# Mutating a minibinder against a Listeria DNA-binding domain

The target is a primase-like DNA-binding domain-containing protein from Listeria.

Target sequence: GLGMPKAVEKASSEYKSEMDVITAFIEDCCDVGEKQEVDVKVLYETYREWAKDNGQYLMSNTKFGKELGLKFEKKKTNSRRKYIGVALNKEYFKINMNF

Starting binder: DTEYLKYRIMILLARYKRNGKMAEAGESVEKMLKNESEENQKQVYAEVADLLGLKTDIDKAKEALEEYLAKLAAKQAQ

Every structure here, and every gain, loss or tie in binding, is computed rather than measured.

## Tyr4 to Ser

The binder's Tyr4, in helix 1, rests against target Asp39, Val42 and Arg80. How does the Tyr4 to Ser variant compare with the starting design?

Prediction: Far behind it. Serine touches Val42 and hydrogen-bonds to target Glu45, but the binder shifts, and its Ile11 and Lys17 lose contacts. The large ring probably helps seat the helix.

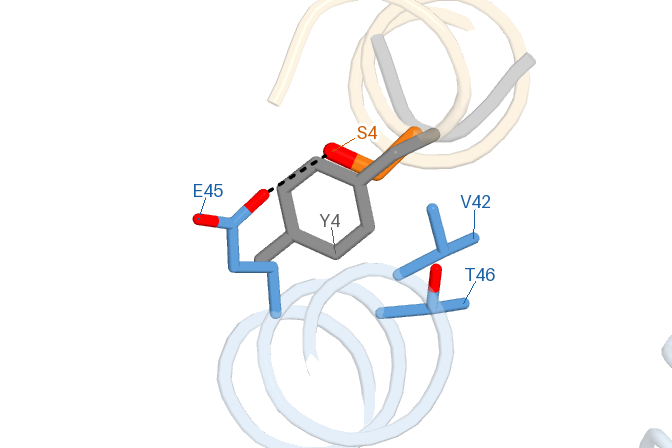
Tyr4 to Ser near target Val42, Glu45 and Thr46, with the old binder overlaid on the new pose (old side chain gray, new orange, target blue). In every panel, a dashed line is a polar contact in that particular model; the discussion ignores those that don't recur across predictions.

## Lys17 to Thr

The binder's Lys17, in helix 1, hydrogen-bonds to the backbone of target Asn96 and lies against Met97. If we mutate it to threonine, do we lose affinity?

Prediction: Yes, affinity falls sharply. No reliable binding arrangement emerges. Threonine is probably too short to reach that backbone.

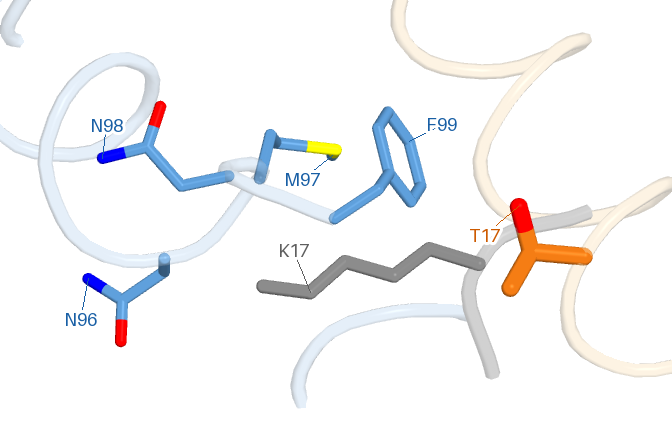
Lys17 to Thr, with target Asn96, Met97, Asn98 and Phe99.

## Lys17 to Tyr

Tyrosine now replaces the same binder lysine, the partner of target Asn96 and Met97. Is binding lost with this mutation?

Prediction: Yes, binding declines steeply. Again the binder's placement is uncertain. Tyrosine is long and can donate a hydrogen bond, so lysine's flexibility or charged tip may be what counts.

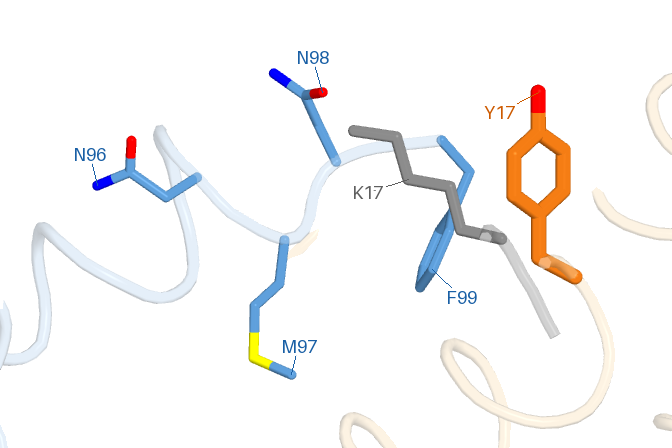
Lys17 to Tyr, with target Asn96, Met97, Asn98 and Phe99.

## Tyr4 to Arg

What happens to binding when the binder carries arginine in place of Tyr4, beside target Asp39, Val42 and Arg80?

Prediction: Binding probably deteriorates greatly. The complex cannot be modelled with confidence. Arginine might pair with Asp39, but it lacks the ring and could repel Arg80.

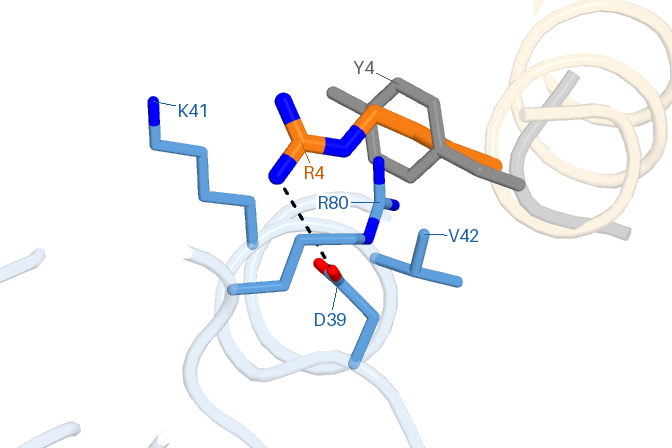
Tyr4 to Arg, with target Asp39, Lys41, Val42 and Arg80.

## Tyr4 to Val

Valine replaces the binder's Tyr4, whose ring spans target Asp39, Val42 and Arg80. Is binding tighter, looser or the same?

Prediction: Much looser. Valine reaches only Asp39, and binder Ile11 parts from Val42. A small hydrophobic group apparently cannot cover this patch.

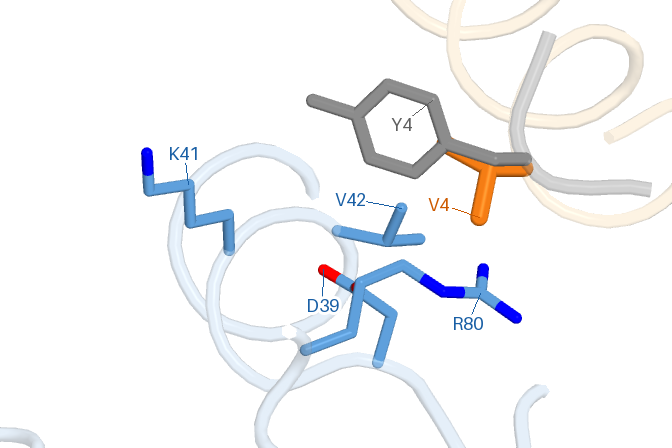
Tyr4 to Val, with target Asp39, Lys41, Val42 and Arg80.

## Leu51 to Ile

The binder's Leu51, in helix 3, only grazes target Lys90, Phe93 and Lys94. After Leu51 to Ile, how well does it bind?

Prediction: Probably better than before. Isoleucine settles against Lys90, which also gains a salt bridge with binder Asp50. Branching nearer the backbone may suit this surface. Ile51 is carried forward.

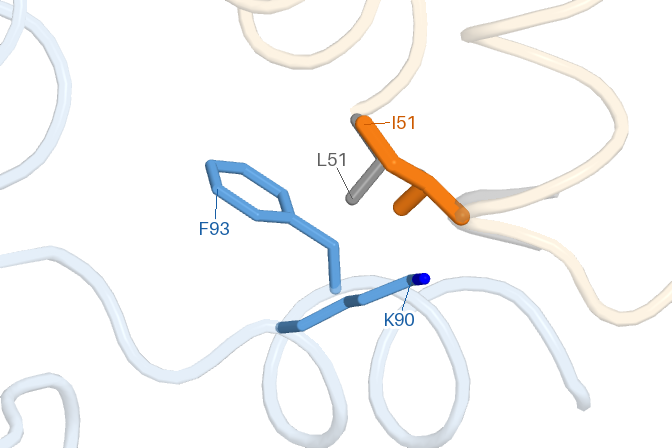
Leu51 to Ile, with target Lys90 and Phe93.

## Tyr68 to Leu

The binder's Tyr68, in helix 4, now just brushes target Met97 and Asn98. How does the Tyr68 to Leu variant stack up against the best design so far?

Prediction: Ahead of it. Leucine makes no lasting target contact, and binder Asp50 loses its salt bridge, so the contacts do not explain the gain. Leu68 is kept.

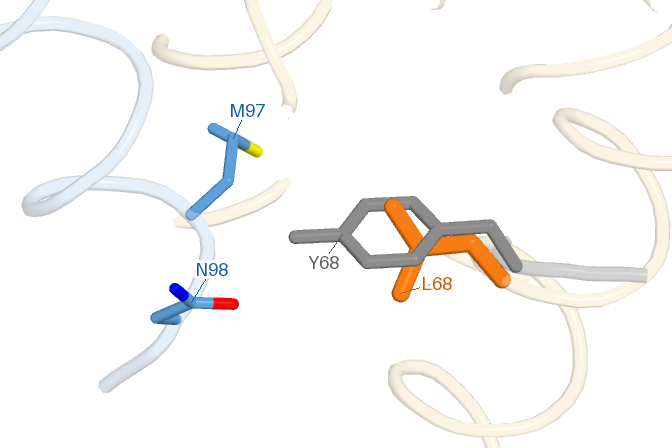
Tyr68 to Leu, with target Met97 and Asn98.

## Ile58 to Pro

The binder's Ile58 sits in a loop, with no persistent target contact. If we make it proline, do we lose affinity?

Prediction: Yes, affinity falls. Proline does not engage the target either, leaving the cause unclear. Its rigid backbone may strain the loop.

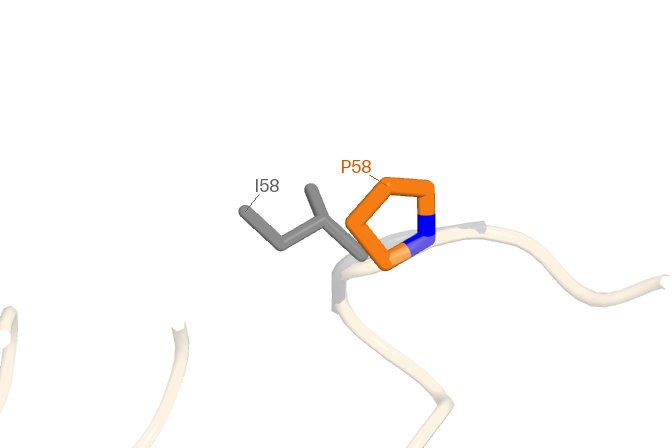
Ile58 to Pro, with no target residue close enough to draw.

## Lys17 to Phe

The binder's Lys17 bonds to the backbone of target Asn96 and now touches both Met97 and Phe99. Is binding lost with Lys17 to Phe?

Prediction: Yes, it declines markedly. The ring keeps only Met97, and other binder contacts around Met97 and Phe99 rearrange. As with threonine and tyrosine, the likely shortcoming is the lack of a long, flexible hydrogen-bond donor.

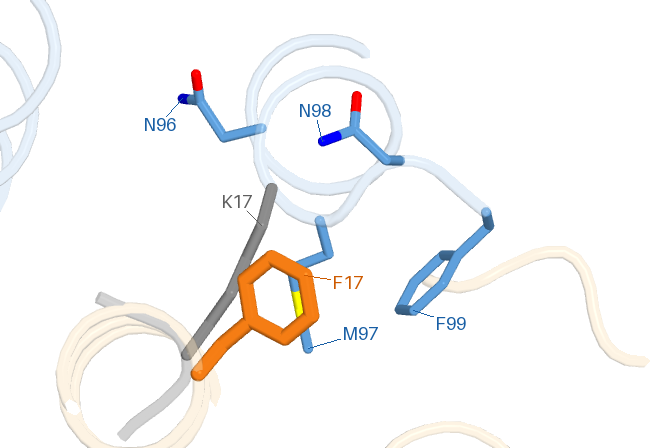
Lys17 to Phe, with target Asn96, Met97, Asn98 and Phe99.

## Tyr7 to Met

The binder's Tyr7, in helix 1, nestles against target Val42, Leu88 and Phe93. What happens to binding with methionine here?

Prediction: It probably deteriorates severely. Methionine touches the same residues, so lost partners are not the explanation. A broad, rigid ring may fill this hydrophobic site more snugly.

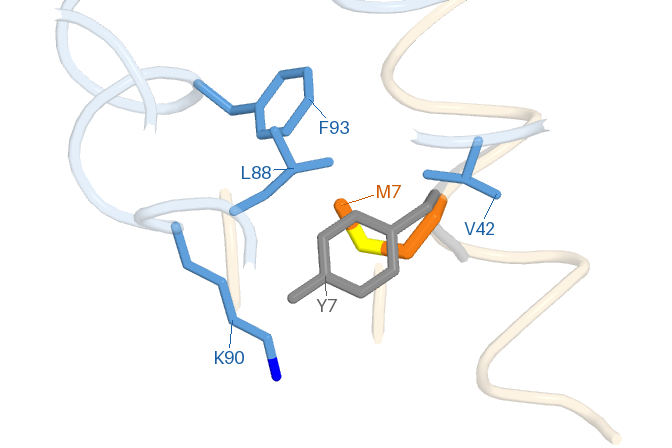
Tyr7 to Met, with target Val42, Leu88, Lys90 and Phe93.

## Ile51 to Val

The binder's Ile51 leans on target Lys90. What is the verdict on Ile51 to Val: tighter, looser or the same binding?

Prediction: Looser. Valine only skims target Lys90, Phe93 and Lys94, as leucine did. The site seems to need both isoleucine's branching and its extra carbon.

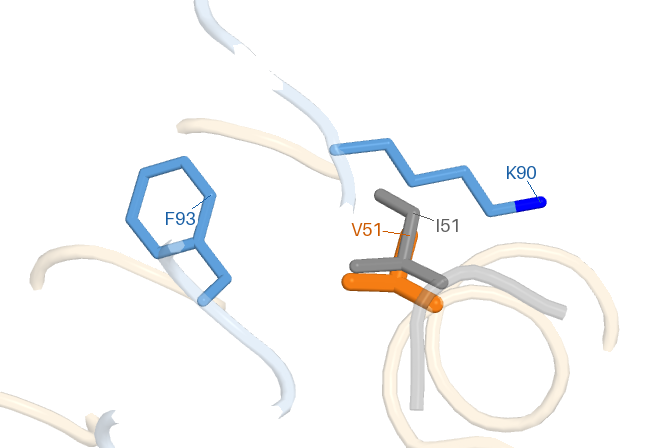
Ile51 to Val, with target Lys90 and Phe93.

## Ile11 to Leu

The binder's Ile11, in helix 1, sits against target Val42 and Glu45. After Ile11 to Leu, how well does it bind?

Prediction: Probably less well than before. Leucine keeps Glu45 but trades Val42 for target Thr46. Binder Arg18 gains a hydrogen bond to the backbone of target Glu49, apparently too little to offset the lost hydrophobic contact.

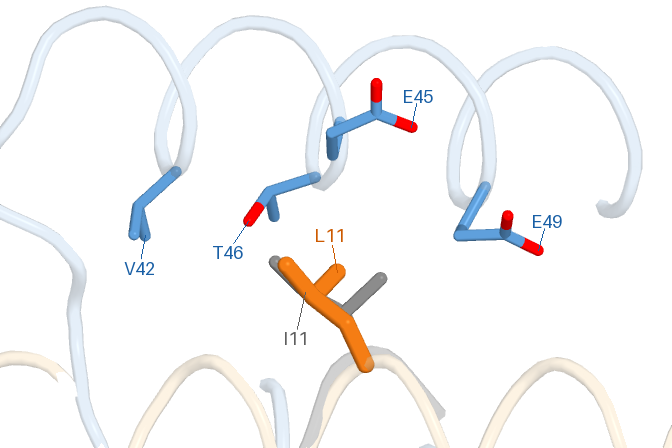
Ile11 to Leu, with target Val42, Glu45, Thr46 and Glu49.

## Arg8 to Gln, Ala14 to Leu and Glu38 to Pro

In binder helix 1, Arg8 hardly reaches target Glu45, and Ala14 grazes target Asn96 and Met97. Binder Glu38, in helix 3, has no stable target contact. How does a variant with Gln8, Leu14 and Pro38 compare with the best design so far?

Prediction: Ahead of it. Gln8 hydrogen-bonds to Glu45, Leu14 meets target Glu49 and Phe93, and binder Lys17 adds packing against Asn96. Pro38 stays off the interface. Leucine may fill a gap, but no mutation can be credited individually. All three are carried forward.

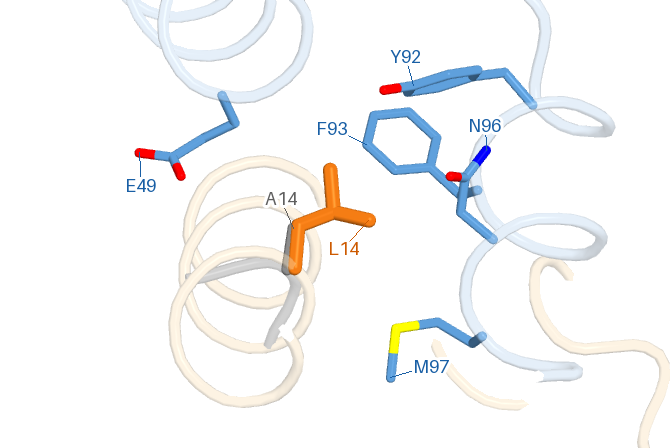
Ala14 to Leu, with target Glu49, Tyr92, Phe93, Asn96 and Met97.

## Tyr4 to Leu, Arg15 to Lys and Arg18 to Gln

Along binder helix 1, Tyr4 covers target Asp39, Val42 and Arg80. Binder Arg15 forms a salt bridge with target Glu49, and Arg18 with Glu49 and Asp53. If we substitute Leu4, Lys15 and Gln18, do we lose affinity?

Prediction: Yes, a great deal. Leu4 misses Val42, Lys15 touches Glu49 without a salt bridge, and Gln18 only hydrogen-bonds to Asp53. Binder Gln8 also releases target Glu45. Poorer packing and lost charge pairing could both contribute.

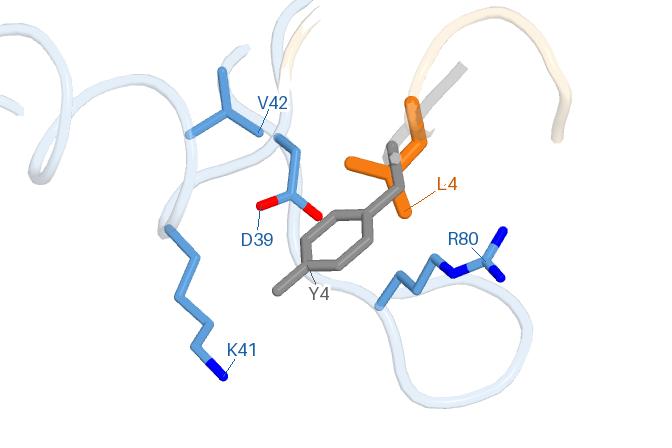
Tyr4 to Leu, with target Asp39, Lys41, Val42 and Arg80.

## Leu72 to Lys

The binder's Leu72, in helix 4, touches target Phe99. Is binding lost with Leu72 to Lys?

Prediction: No, it is roughly preserved. Lysine stays against Phe99 and hydrogen-bonds to the target backbone at Met97 and Phe99, while binder Ile51 loses a contact with target Phe93. These changes may cancel. Leu72 stays.

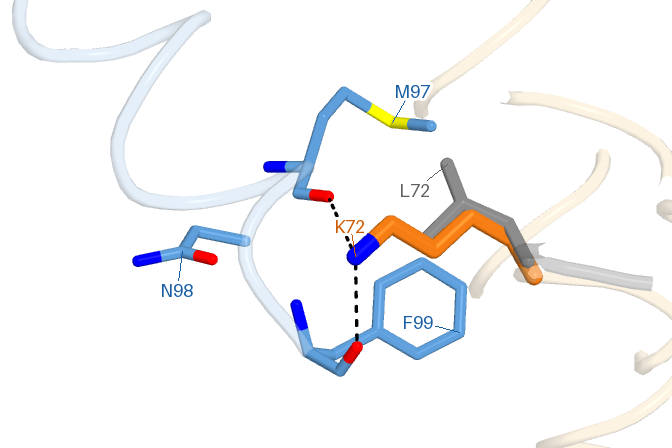
Leu72 to Lys, with target Met97, Asn98 and Phe99.

## Leu13 to Asn, Arg18 to Asp and Ile51 to Trp

The binder's Leu13, in helix 1, contacts target Met97. Its Arg18 pairs with target Glu49 and Asp53, and its Ile51 rests on Lys90 and Phe93. What happens to binding when it carries Asn13, Asp18 and Trp51?

Prediction: Binding probably deteriorates drastically. No dependable complex is found. Aspartate could repel the acidic patch, asparagine sacrifices hydrophobic surface, and tryptophan may crowd its site, but their effects cannot be separated.

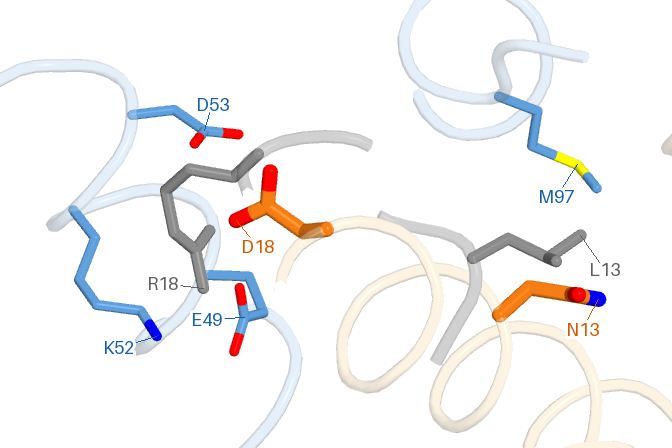
Arg18 to Asp and Leu13 to Asn, with target Glu49, Lys52, Asp53 and Met97.

## Ile11 to Phe

Phenylalanine replaces the binder's Ile11, next to target Val42 and Glu45. Is binding tighter, looser or the same?

Prediction: Much looser. The ring touches target Glu45, Thr46 and Phe93 but, like leucine, misses Val42. Its bulk may also displace neighbors, since binder Tyr4 loses target Asp39 and binder Gln8 loses its bond to Glu45.

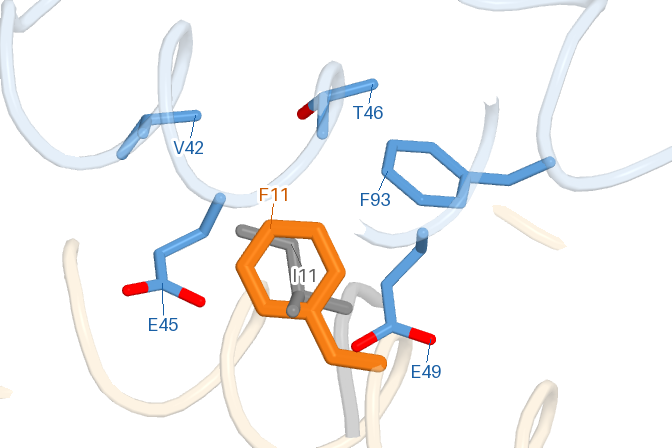
Ile11 to Phe, with target Val42, Glu45, Thr46, Glu49 and Phe93.

## Arg18 to Gln

The binder's Arg18 forms salt bridges with target Glu49 and Asp53 while lying against the like-charged Lys52. After Arg18 to Gln alone, how well does it bind?

Prediction: Probably less well than before. Glutamine scarcely reaches Lys52 or Asp53, and binder Arg15 now sits near Lys52. The salt bridges seem to outweigh arginine's repulsion. The drop is smaller than with Leu4 and Lys15 included, suggesting that one or both added harm.

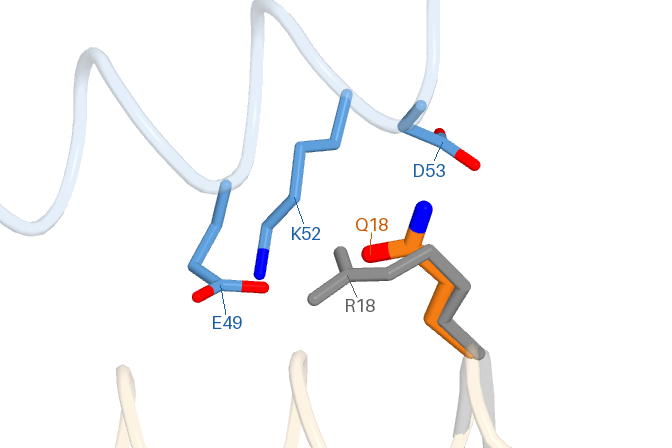
Arg18 to Gln, with target Glu49, Lys52 and Asp53.

## What this target wants from a binder

The best design overall carries Arg8 to Gln, Ala14 to Leu, Glu38 to Pro, Leu51 to Ile and Tyr68 to Leu. It is predicted to bind far better than the start, with a confidently modelled interface.

Final binder: DTEYLKYQIMILLLRYKRNGKMAEAGESVEKMLKNESPENQKQVYAEVADILGLKTDIDKAKEALEELLAKLAAKQAQ

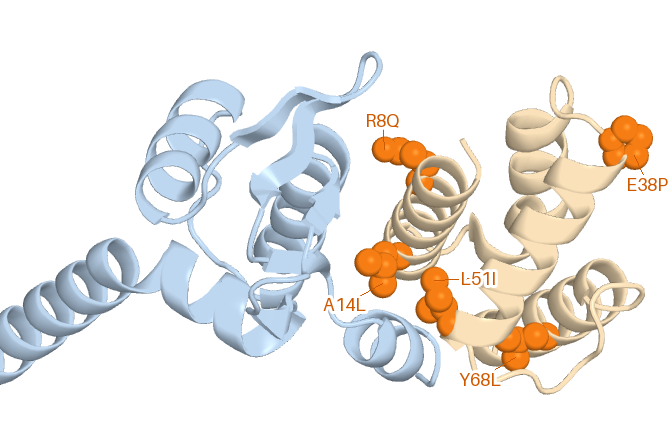
The final complex, with the target pale blue, the binder pale orange and mutated side chains as orange spheres.

Binder helix 1 carries most of the interface. The predictions favor tyrosine rings at position 4, over target Asp39, Val42 and Arg80, and at position 7, against Val42, Leu88 and Phe93. They favor a long, flexible Lys17 reaching the backbone of target Asn96, and a positive Arg18 facing Glu49 and Asp53. Binder Arg15, Gln8 and Leu14 add contacts, though their support comes only from combined mutations.

Shape matters at binder positions 11 and 51, where isoleucine is preferred against target Val42 and Lys90, respectively. In helix 4, leucine is favored over tyrosine at 68, while 72 accepts leucine or lysine.

The predictions argue against giving up either helix 1 tyrosine at the interface, shortening Lys17 or making it aromatic, enlarging Ile11, trimming Ile51, neutralizing Arg18 or placing proline at binder position 58.